# A helical minibinder against a Pseudomonas DUF3606 protein

The binder covered an acidic surface of its target, a DUF3606 domain-containing protein from Pseudomonas. This surface ran from a loop near the N-terminus across helical segments to an adjoining strand, with hydrophobic side chains scattered among the carboxylates. No experiments were involved: all structures and outcomes described here were computed.

Target sequence: MSDERIEDCDQARYHAQLAEQLGITLEELEEWMVDEEELLDDAGHITGHAVHFLKSIPLDLRARVRGMAGEYTAHTGVVPLDEV

Starting binder, 93 residues: SAEEELARRKARVIALLNRVDREKGRMSAEEVREVIREILEAMMAGGIEENLRLVDSGDLEEVRARLVPYKPFRPYLVYLYKVMKLYVRLAAQ

Folding the sequences together gives this model.
């Protein structure tokens, strides 16, 4: 009952910040993203994120994603939540 | 009705995901695996036992490549995958 929505506000805010950089809506990202990973420099600081999509992602949506770094992977830079 | 059943299944998936988020520092690998099974059952995902075998093997790239939930549950997929990664980490300890 109290769990009728995902309650991790930092995760939802995090996904929204990723979606903004990718140029798609949060709803589109959450529907088609299967994984996200931190990208790190040699010192271990976050430099961005790798976002992995389902292979079934619609071609029209994939064509709108900014930062595509592979057939089903896009990269973002840092997002505001990375600095906390 | 079909709409009411879907809403109940979504609520069940959300509850299970929220439980893991709240309790992950205190959950055993076995408890996390059971939650994964319950989520897969709630989603009406095909190949539940096959997915569990893949997760047990630690082959998360293959799970990621093959995980195809029923369309209404796609927004929860990234969260399920995070739970699967948690399981693999705990099982490796």
């Amino acid at each position: 009952m109290s769990d009728e929505r995902i309650e991790d506000c930092d995760q939802a805010r995090y996904h929204a910040q990723l979606a903004e950089q990718l140029g798609i809506t949060l709803e589109e990202l959450e529907e088609w993203m299967v994984d996200e990973e931190e990208l790190l420099d040699d010192a271990g600081h976050i430099t961005g994120h790798a976002v992995h999509f389902l292979k079934s992602i619609p071609l029209d949506l994939r064509a709108r994603v900014r930062g595509m770094a592979g057939e089903y992977t896009a990269h973002t830079g840092v997002v505001p939540l990375d600095e906390v | 009705s079909a709409e009411e059943e879907l809403a109940r299944r979504k609520a069940r998936v959300i509850a299970l995901l929220n439980r893991v988020d709240r309790e992950k520092g205190r959950m055993s690998a076995e408890e996390v695996r059971e939650v994964i099974r319950e989520i897969l059952e709630a989603m009406m995902a095909g190949g539940i036992e096959e997915n569990l075998r893949l997760v047990d093997s630690g082959d998360l790239e293959e799970v990621r490549a093959r995980l195809v939930p029923y369309k209404p549950f796609r927004p929860y997929l990234v969260y399920l995958y995070k739970v699967m990664k948690l399981y693999v980490r705990l099982a490796a300890q």

Binder helix 1 lay against the target's N-terminal loop, helix 4 approached target Val34, and helix 5 stretched from target Ile6 and His15 to Asp35 and Glu36. Each variant was compared with the template, meaning the best design up to that point.

## The target's helices and N-terminal loop

The first change was Tyr79Asp, in binder helix 5. The tyrosine had rested against target Ile6 and His15 and hydrogen-bonded to His15 and Glu30. Predicted binding was weaker. The variant could not be placed reliably on the target, so its contacts were unknown. Aspartate probably offered Ile6 too little surface while bringing negative charge to an already acidic region.

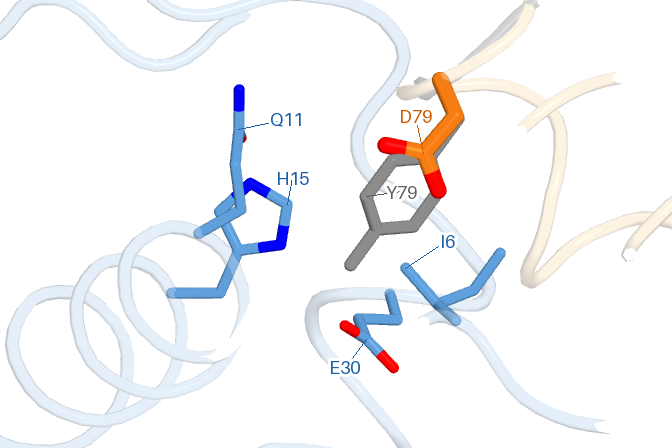
Tyr79Asp overlaid on the template's pose near target Ile6, His15 and Glu30, with the old side chain gray, the new one orange and target residues blue. Throughout, dashed lines are the polar contacts of just the one model drawn; the text goes by what most predictions agree on, which may be fewer bonds.

Arg74Trp, also in helix 5, replaced an arginine that lay against target Glu31 and Trp32 and formed a salt bridge with Glu31. The predicted effect was negative, and no dependable binding geometry emerged. Tryptophan cannot pair with a carboxylate as arginine does, and its rigid bulk may also have fitted poorly.

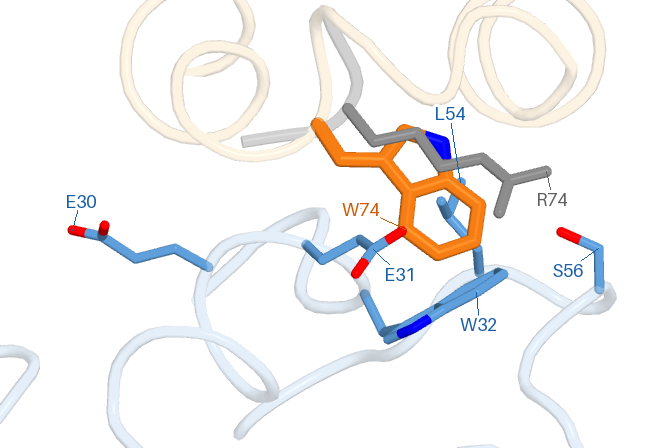
Arg74Trp overlaid on the template's pose beside target Glu30, Glu31 and Trp32.

Tyr79Met exchanged the binder's ring beside target Ile6, His15 and Glu30 for a flexible, nonpolar chain. This variant was predicted to bind worse, and its position on the target was uncertain. Methionine could in principle cover Ile6, so the result suggested that hydrophobicity alone was insufficient and that a ring or a hydrogen-bonding group mattered.

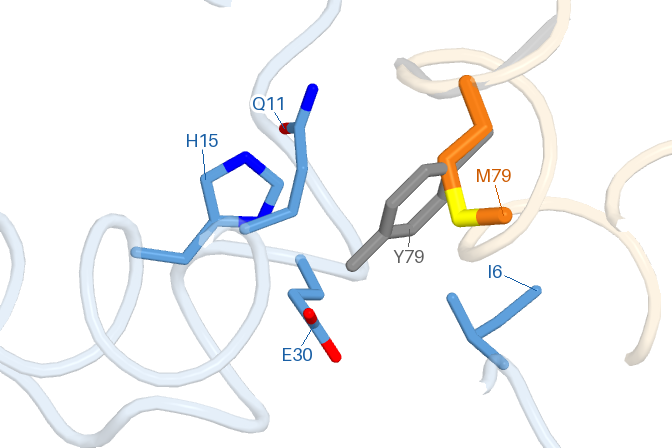
Tyr79Met overlaid on the template's pose near target Ile6, His15 and Glu30.

In binder helix 1, Ile14Asn altered a residue that nestled against target Glu4, Arg5 and Ile6. The change was predicted to be harmful. With no trustworthy model of the complex, the cause could only be inferred: a polar amide would be a poor substitute for a branched hydrocarbon next to Ile6.

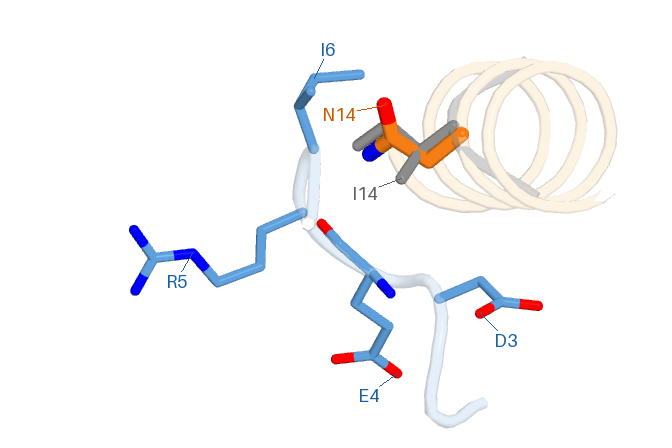
Ile14Asn overlaid on the template's pose beside target Glu4, Arg5 and Ile6.

Tyr79His put a smaller, nitrogen-containing ring in place of the tyrosine that contacted target Ile6, His15 and Glu30. Predicted binding was much stronger, and this variant became the template. His79 still touched Ile6, but now leaned on and hydrogen-bonded to target Gln11. The binder shifted: its Asn18 gained hydrogen bonds to target Glu4 and the Ile6 backbone while losing one to the Glu7 backbone, and its Ile14 left Glu4 and Arg5.

Of the residues tried here, only histidine combined a compact ring with hydrogen-bonding ability, which may have let the binder settle more favorably. The shift also altered the partners of several other binder residues.

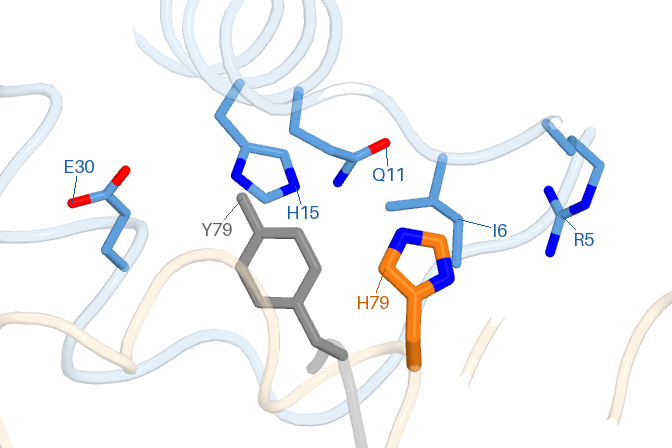
Tyr79His among target Ile6, Gln11, His15 and Glu30.

## Along the target's strand

Lys85Glu reversed the charge of a helix 5 residue that formed a salt bridge with target Asp35. The predicted effect was strongly negative, leaving no credible bound arrangement. An attraction had probably become a repulsion between carboxylates.

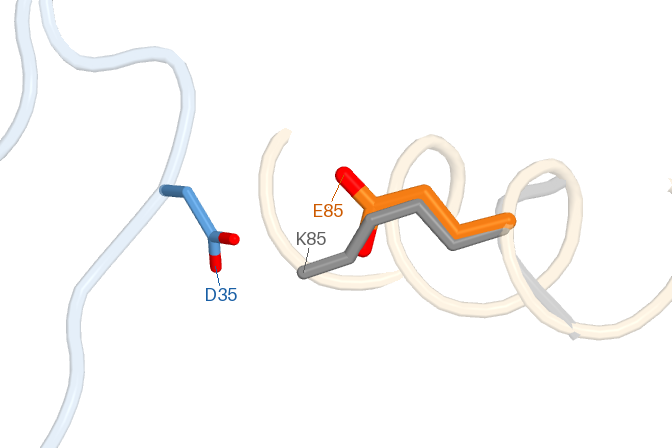
Lys85Glu overlaid on the template's pose opposite target Asp35.

Binder Val78, in the same helix, sat against target Met33 and Asp35. With Val78Tyr, the binder was predicted to bind far worse. Its placement was unresolved, but a large aromatic side chain plausibly needed more room than existed between the helix and the strand.

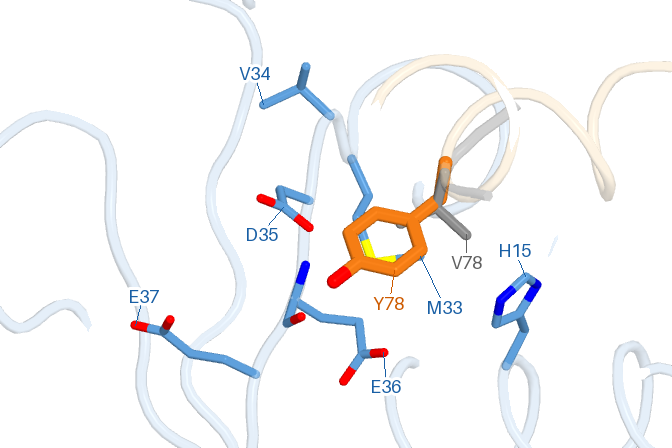
Val78Tyr overlaid on the template's pose near target Met33, Val34, Asp35 and Glu36.

Glu61Arg changed a helix 4 residue that only grazed target Val34, Leu54 and Lys55. Predicted binding fell sharply, and the complex could not be modelled with confidence. Such light contacts did not explain so large a loss. One possibility was repulsion from Lys55, a positive residue on this otherwise acidic face.

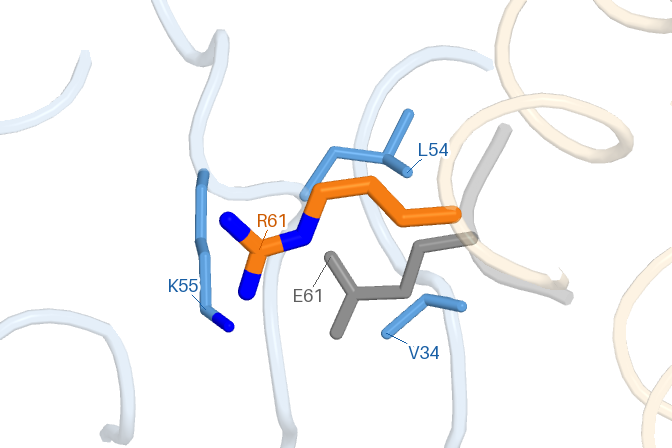
Glu61Arg overlaid on the template's pose near target Val34, Leu54 and Lys55.

Arg64Leu came next, also in helix 4. The arginine had hydrogen-bonded to the backbone of target Glu30, Glu31 and Met33 while lying against Val34 and Leu54. The change was predicted to be very harmful. Leucine kept only the Val34 contact, and a new salt bridge from binder Glu61 to target Lys55 did not compensate. Arginine's guanidinium group can donate hydrogen bonds to several backbone carbonyls at once, an anchoring role that leucine presumably could not replace.

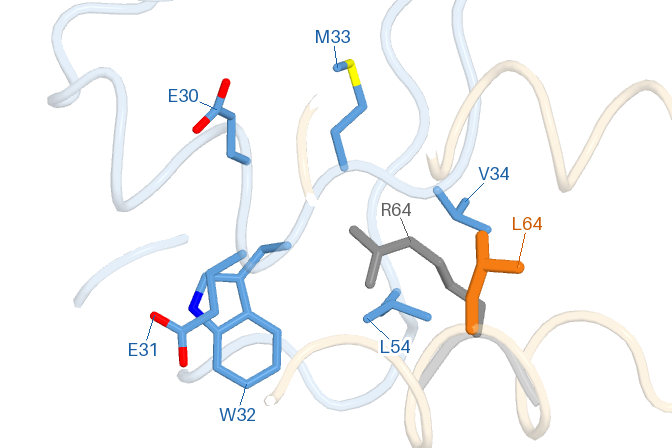
Arg64Leu beside target Glu30, Glu31, Met33, Val34 and Leu54.

## Between the N-terminal loop and the strand

Asp21Lys reversed a charge in binder helix 1, where the aspartate formed a salt bridge with target Arg5 in the current template. The predicted effect was positive, and the variant was adopted as the template, with His79 retained. Lys21 hydrogen-bonded to the backbone of target Asp3. Elsewhere, binder Lys82 gained a salt bridge with target Glu36, while binder Asn18 lost its hydrogen bond to Glu4. A long, positive side chain probably suited this largely acidic loop well enough to outweigh the lost pairing with Arg5.

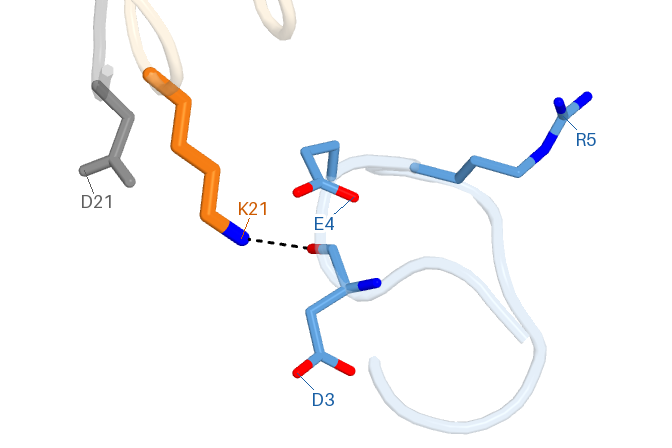
Asp21Lys next to target Asp3, Glu4 and Arg5.

Val78Ile lengthened the binder side chain facing target Met33 and Asp35 by a single carbon. The variant was predicted to bind worse. Isoleucine kept those neighbors and also reached target Glu36, but the salt bridge between binder Lys82 and Glu36 disappeared. Together with the tyrosine result, this suggested a tight space in which even a little added bulk could disturb nearby charge pairs.

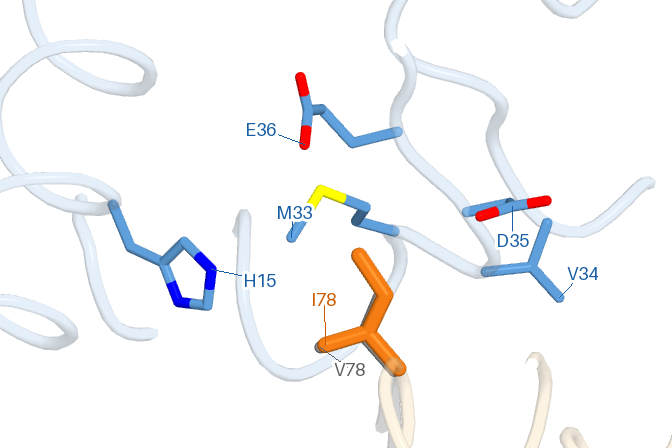
Val78Ile against target Met33, Asp35 and Glu36.

Lys21Val placed a short, branched residue where the binder's lysine had hydrogen-bonded to the target's Asp3 backbone. Predicted binding was far weaker. Valine touched target Glu4 instead, and binder Lys82 again lost its salt bridge with Glu36. The benefit of Lys21 therefore seemed to come from its own reach and charged amine, since simply having no aspartate there was not enough.

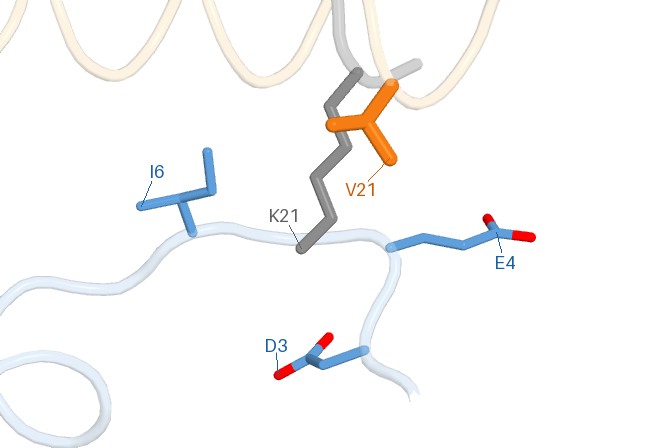
Lys21Val near target Asp3, Glu4 and Ile6.

Lys85Tyr substituted a neutral aromatic residue for the binder lysine paired with target Asp35. It was predicted to be highly harmful, and no convincing bound position was found. Because both an acidic and a neutral replacement fared badly, the positive charge itself was likely what mattered.

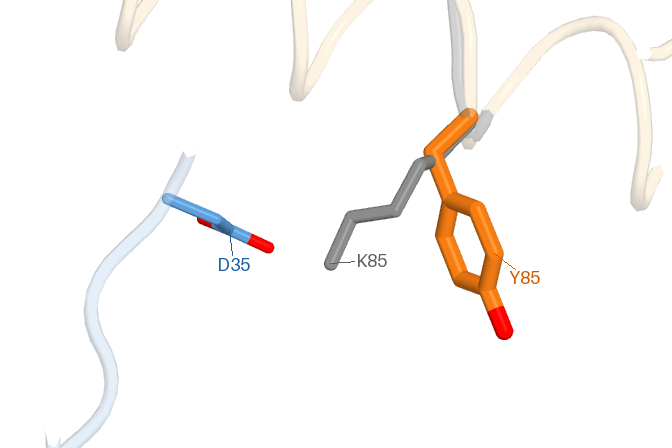
Lys85Tyr overlaid on the template's pose opposite target Asp35.

Arg22Thr shortened a helix 1 residue that brushed target Glu4. The change was predicted to be harmless, with essentially no gain either, so the template kept Arg22. Threonine made no lasting contact with the target, while binder Glu61 came to rest against target Lys55. The arginine had formed no salt bridge with Glu4, which may explain why it was dispensable.

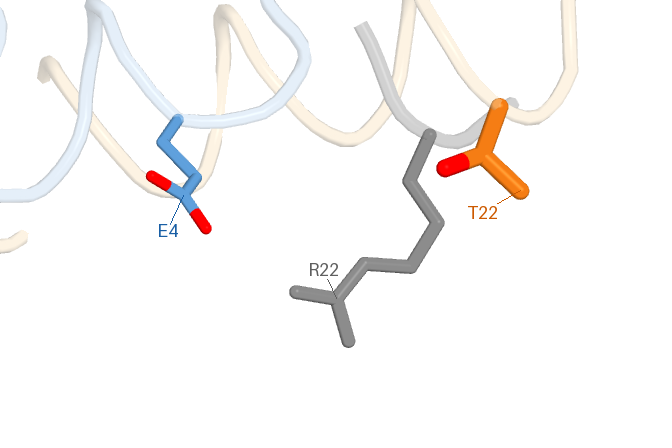
Arg22Thr near target Glu4.

In helix 5, Lys82Ser replaced a lysine that formed salt bridges with target Asp35 and Glu36 and a hydrogen bond to the Glu36 backbone. The binder was predicted to bind much worse. Serine had no persistent target partner, most likely because it was too short to reach the strand and had no charge to attract the carboxylates.

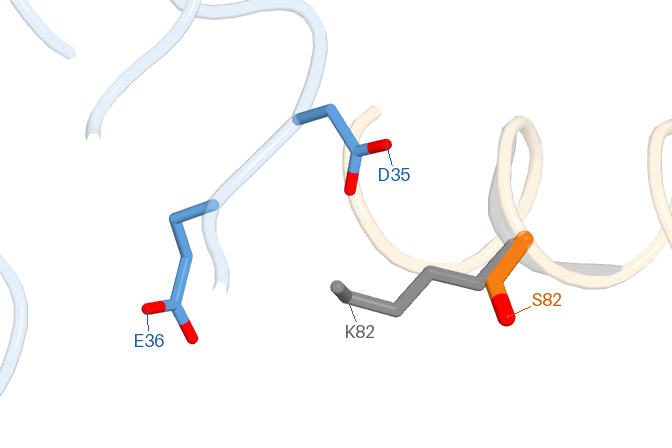
Lys82Ser facing target Asp35 and Glu36.

## Around target Ile6 and Gln11

Binder Leu17, in helix 1, leaned on target Ile6. For Leu17His, the predicted effect was markedly negative. Histidine did not stay in contact with the target, and the binder moved. Its Asn18 lost the hydrogen bond to the target's Ile6 backbone, and its Arg64 lost those to the Glu30 and Glu31 backbone. The nonpolar contact with Ile6 apparently helped hold the whole binder in position, including residues on another helix.

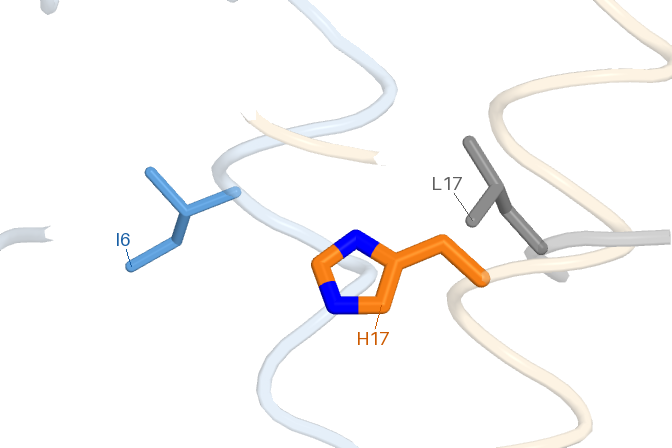
Leu17His beside target Ile6.

Pro75Arg changed a helix 5 proline that touched target Glu30. Predicted binding was stronger, and the variant became the template. Arg75 formed salt bridges with target Asp8 and Glu30 and lay against Gln11, Ala12 and Glu30. Its length and charge probably let it link acidic residues that proline could not engage electrostatically.

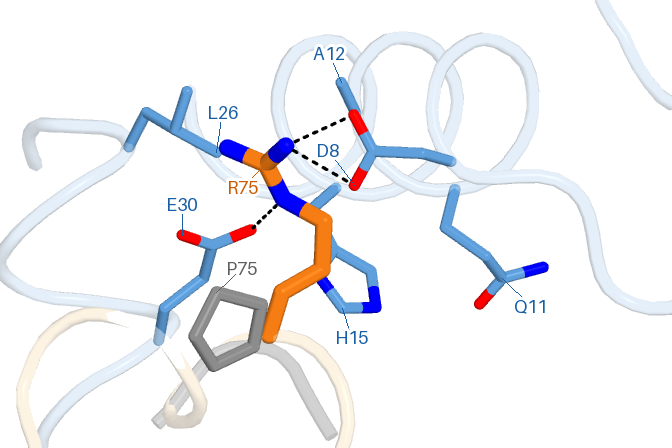
Pro75Arg among target Asp8, Gln11, Ala12 and Glu30.

## The resulting complex

The best design overall carried Tyr79His, Asp21Lys and Pro75Arg. It was predicted to bind far better than the starting binder, and its interface was modelled with confidence.

Final binder: SAEEELARRKARVIALLNRVKREKGRMSAEEVREVIREILEAMMAGGIEENLRLVDSGDLEEVRARLVPYKPFRRYLVHLYKVMKLYVRLAAQ

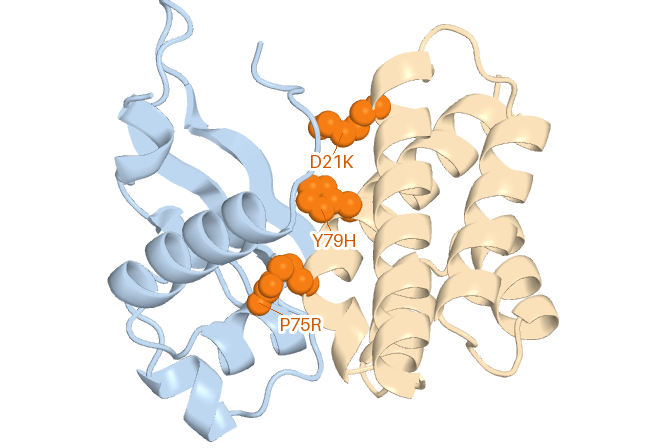
The whole final complex, with the target pale blue, the binder pale orange and the side chains that differ from the start as orange spheres.

## What this target wants from a binder

The predictions favored long, positive side chains with specific partners. On binder helix 5, these were Arg74 at target Glu31, Arg75 between Asp8 and Glu30, Lys82 at Asp35 and Glu36, and Lys85 at Asp35. Binder Arg64 held the target backbone at Glu30, Glu31 and Met33, while Lys21 suited the loop around Asp3. Positive charge was not useful everywhere: binder Arg22 was dispensable, and position 61 favored glutamate, which paired with target Lys55 in the final model.

Among these charges, the predictions favored close-fitting side chains: aliphatic Ile14 and Leu17 against target Ile6, a small Val78 against Met33 and Asp35, and a compact, hydrogen-bonding His79 at Ile6 and Gln11. They argued against polar replacements at binder positions 14 and 17, added bulk at 78, arginine at 61, and neutral or acidic substitutes for the basic residues that anchored the interface.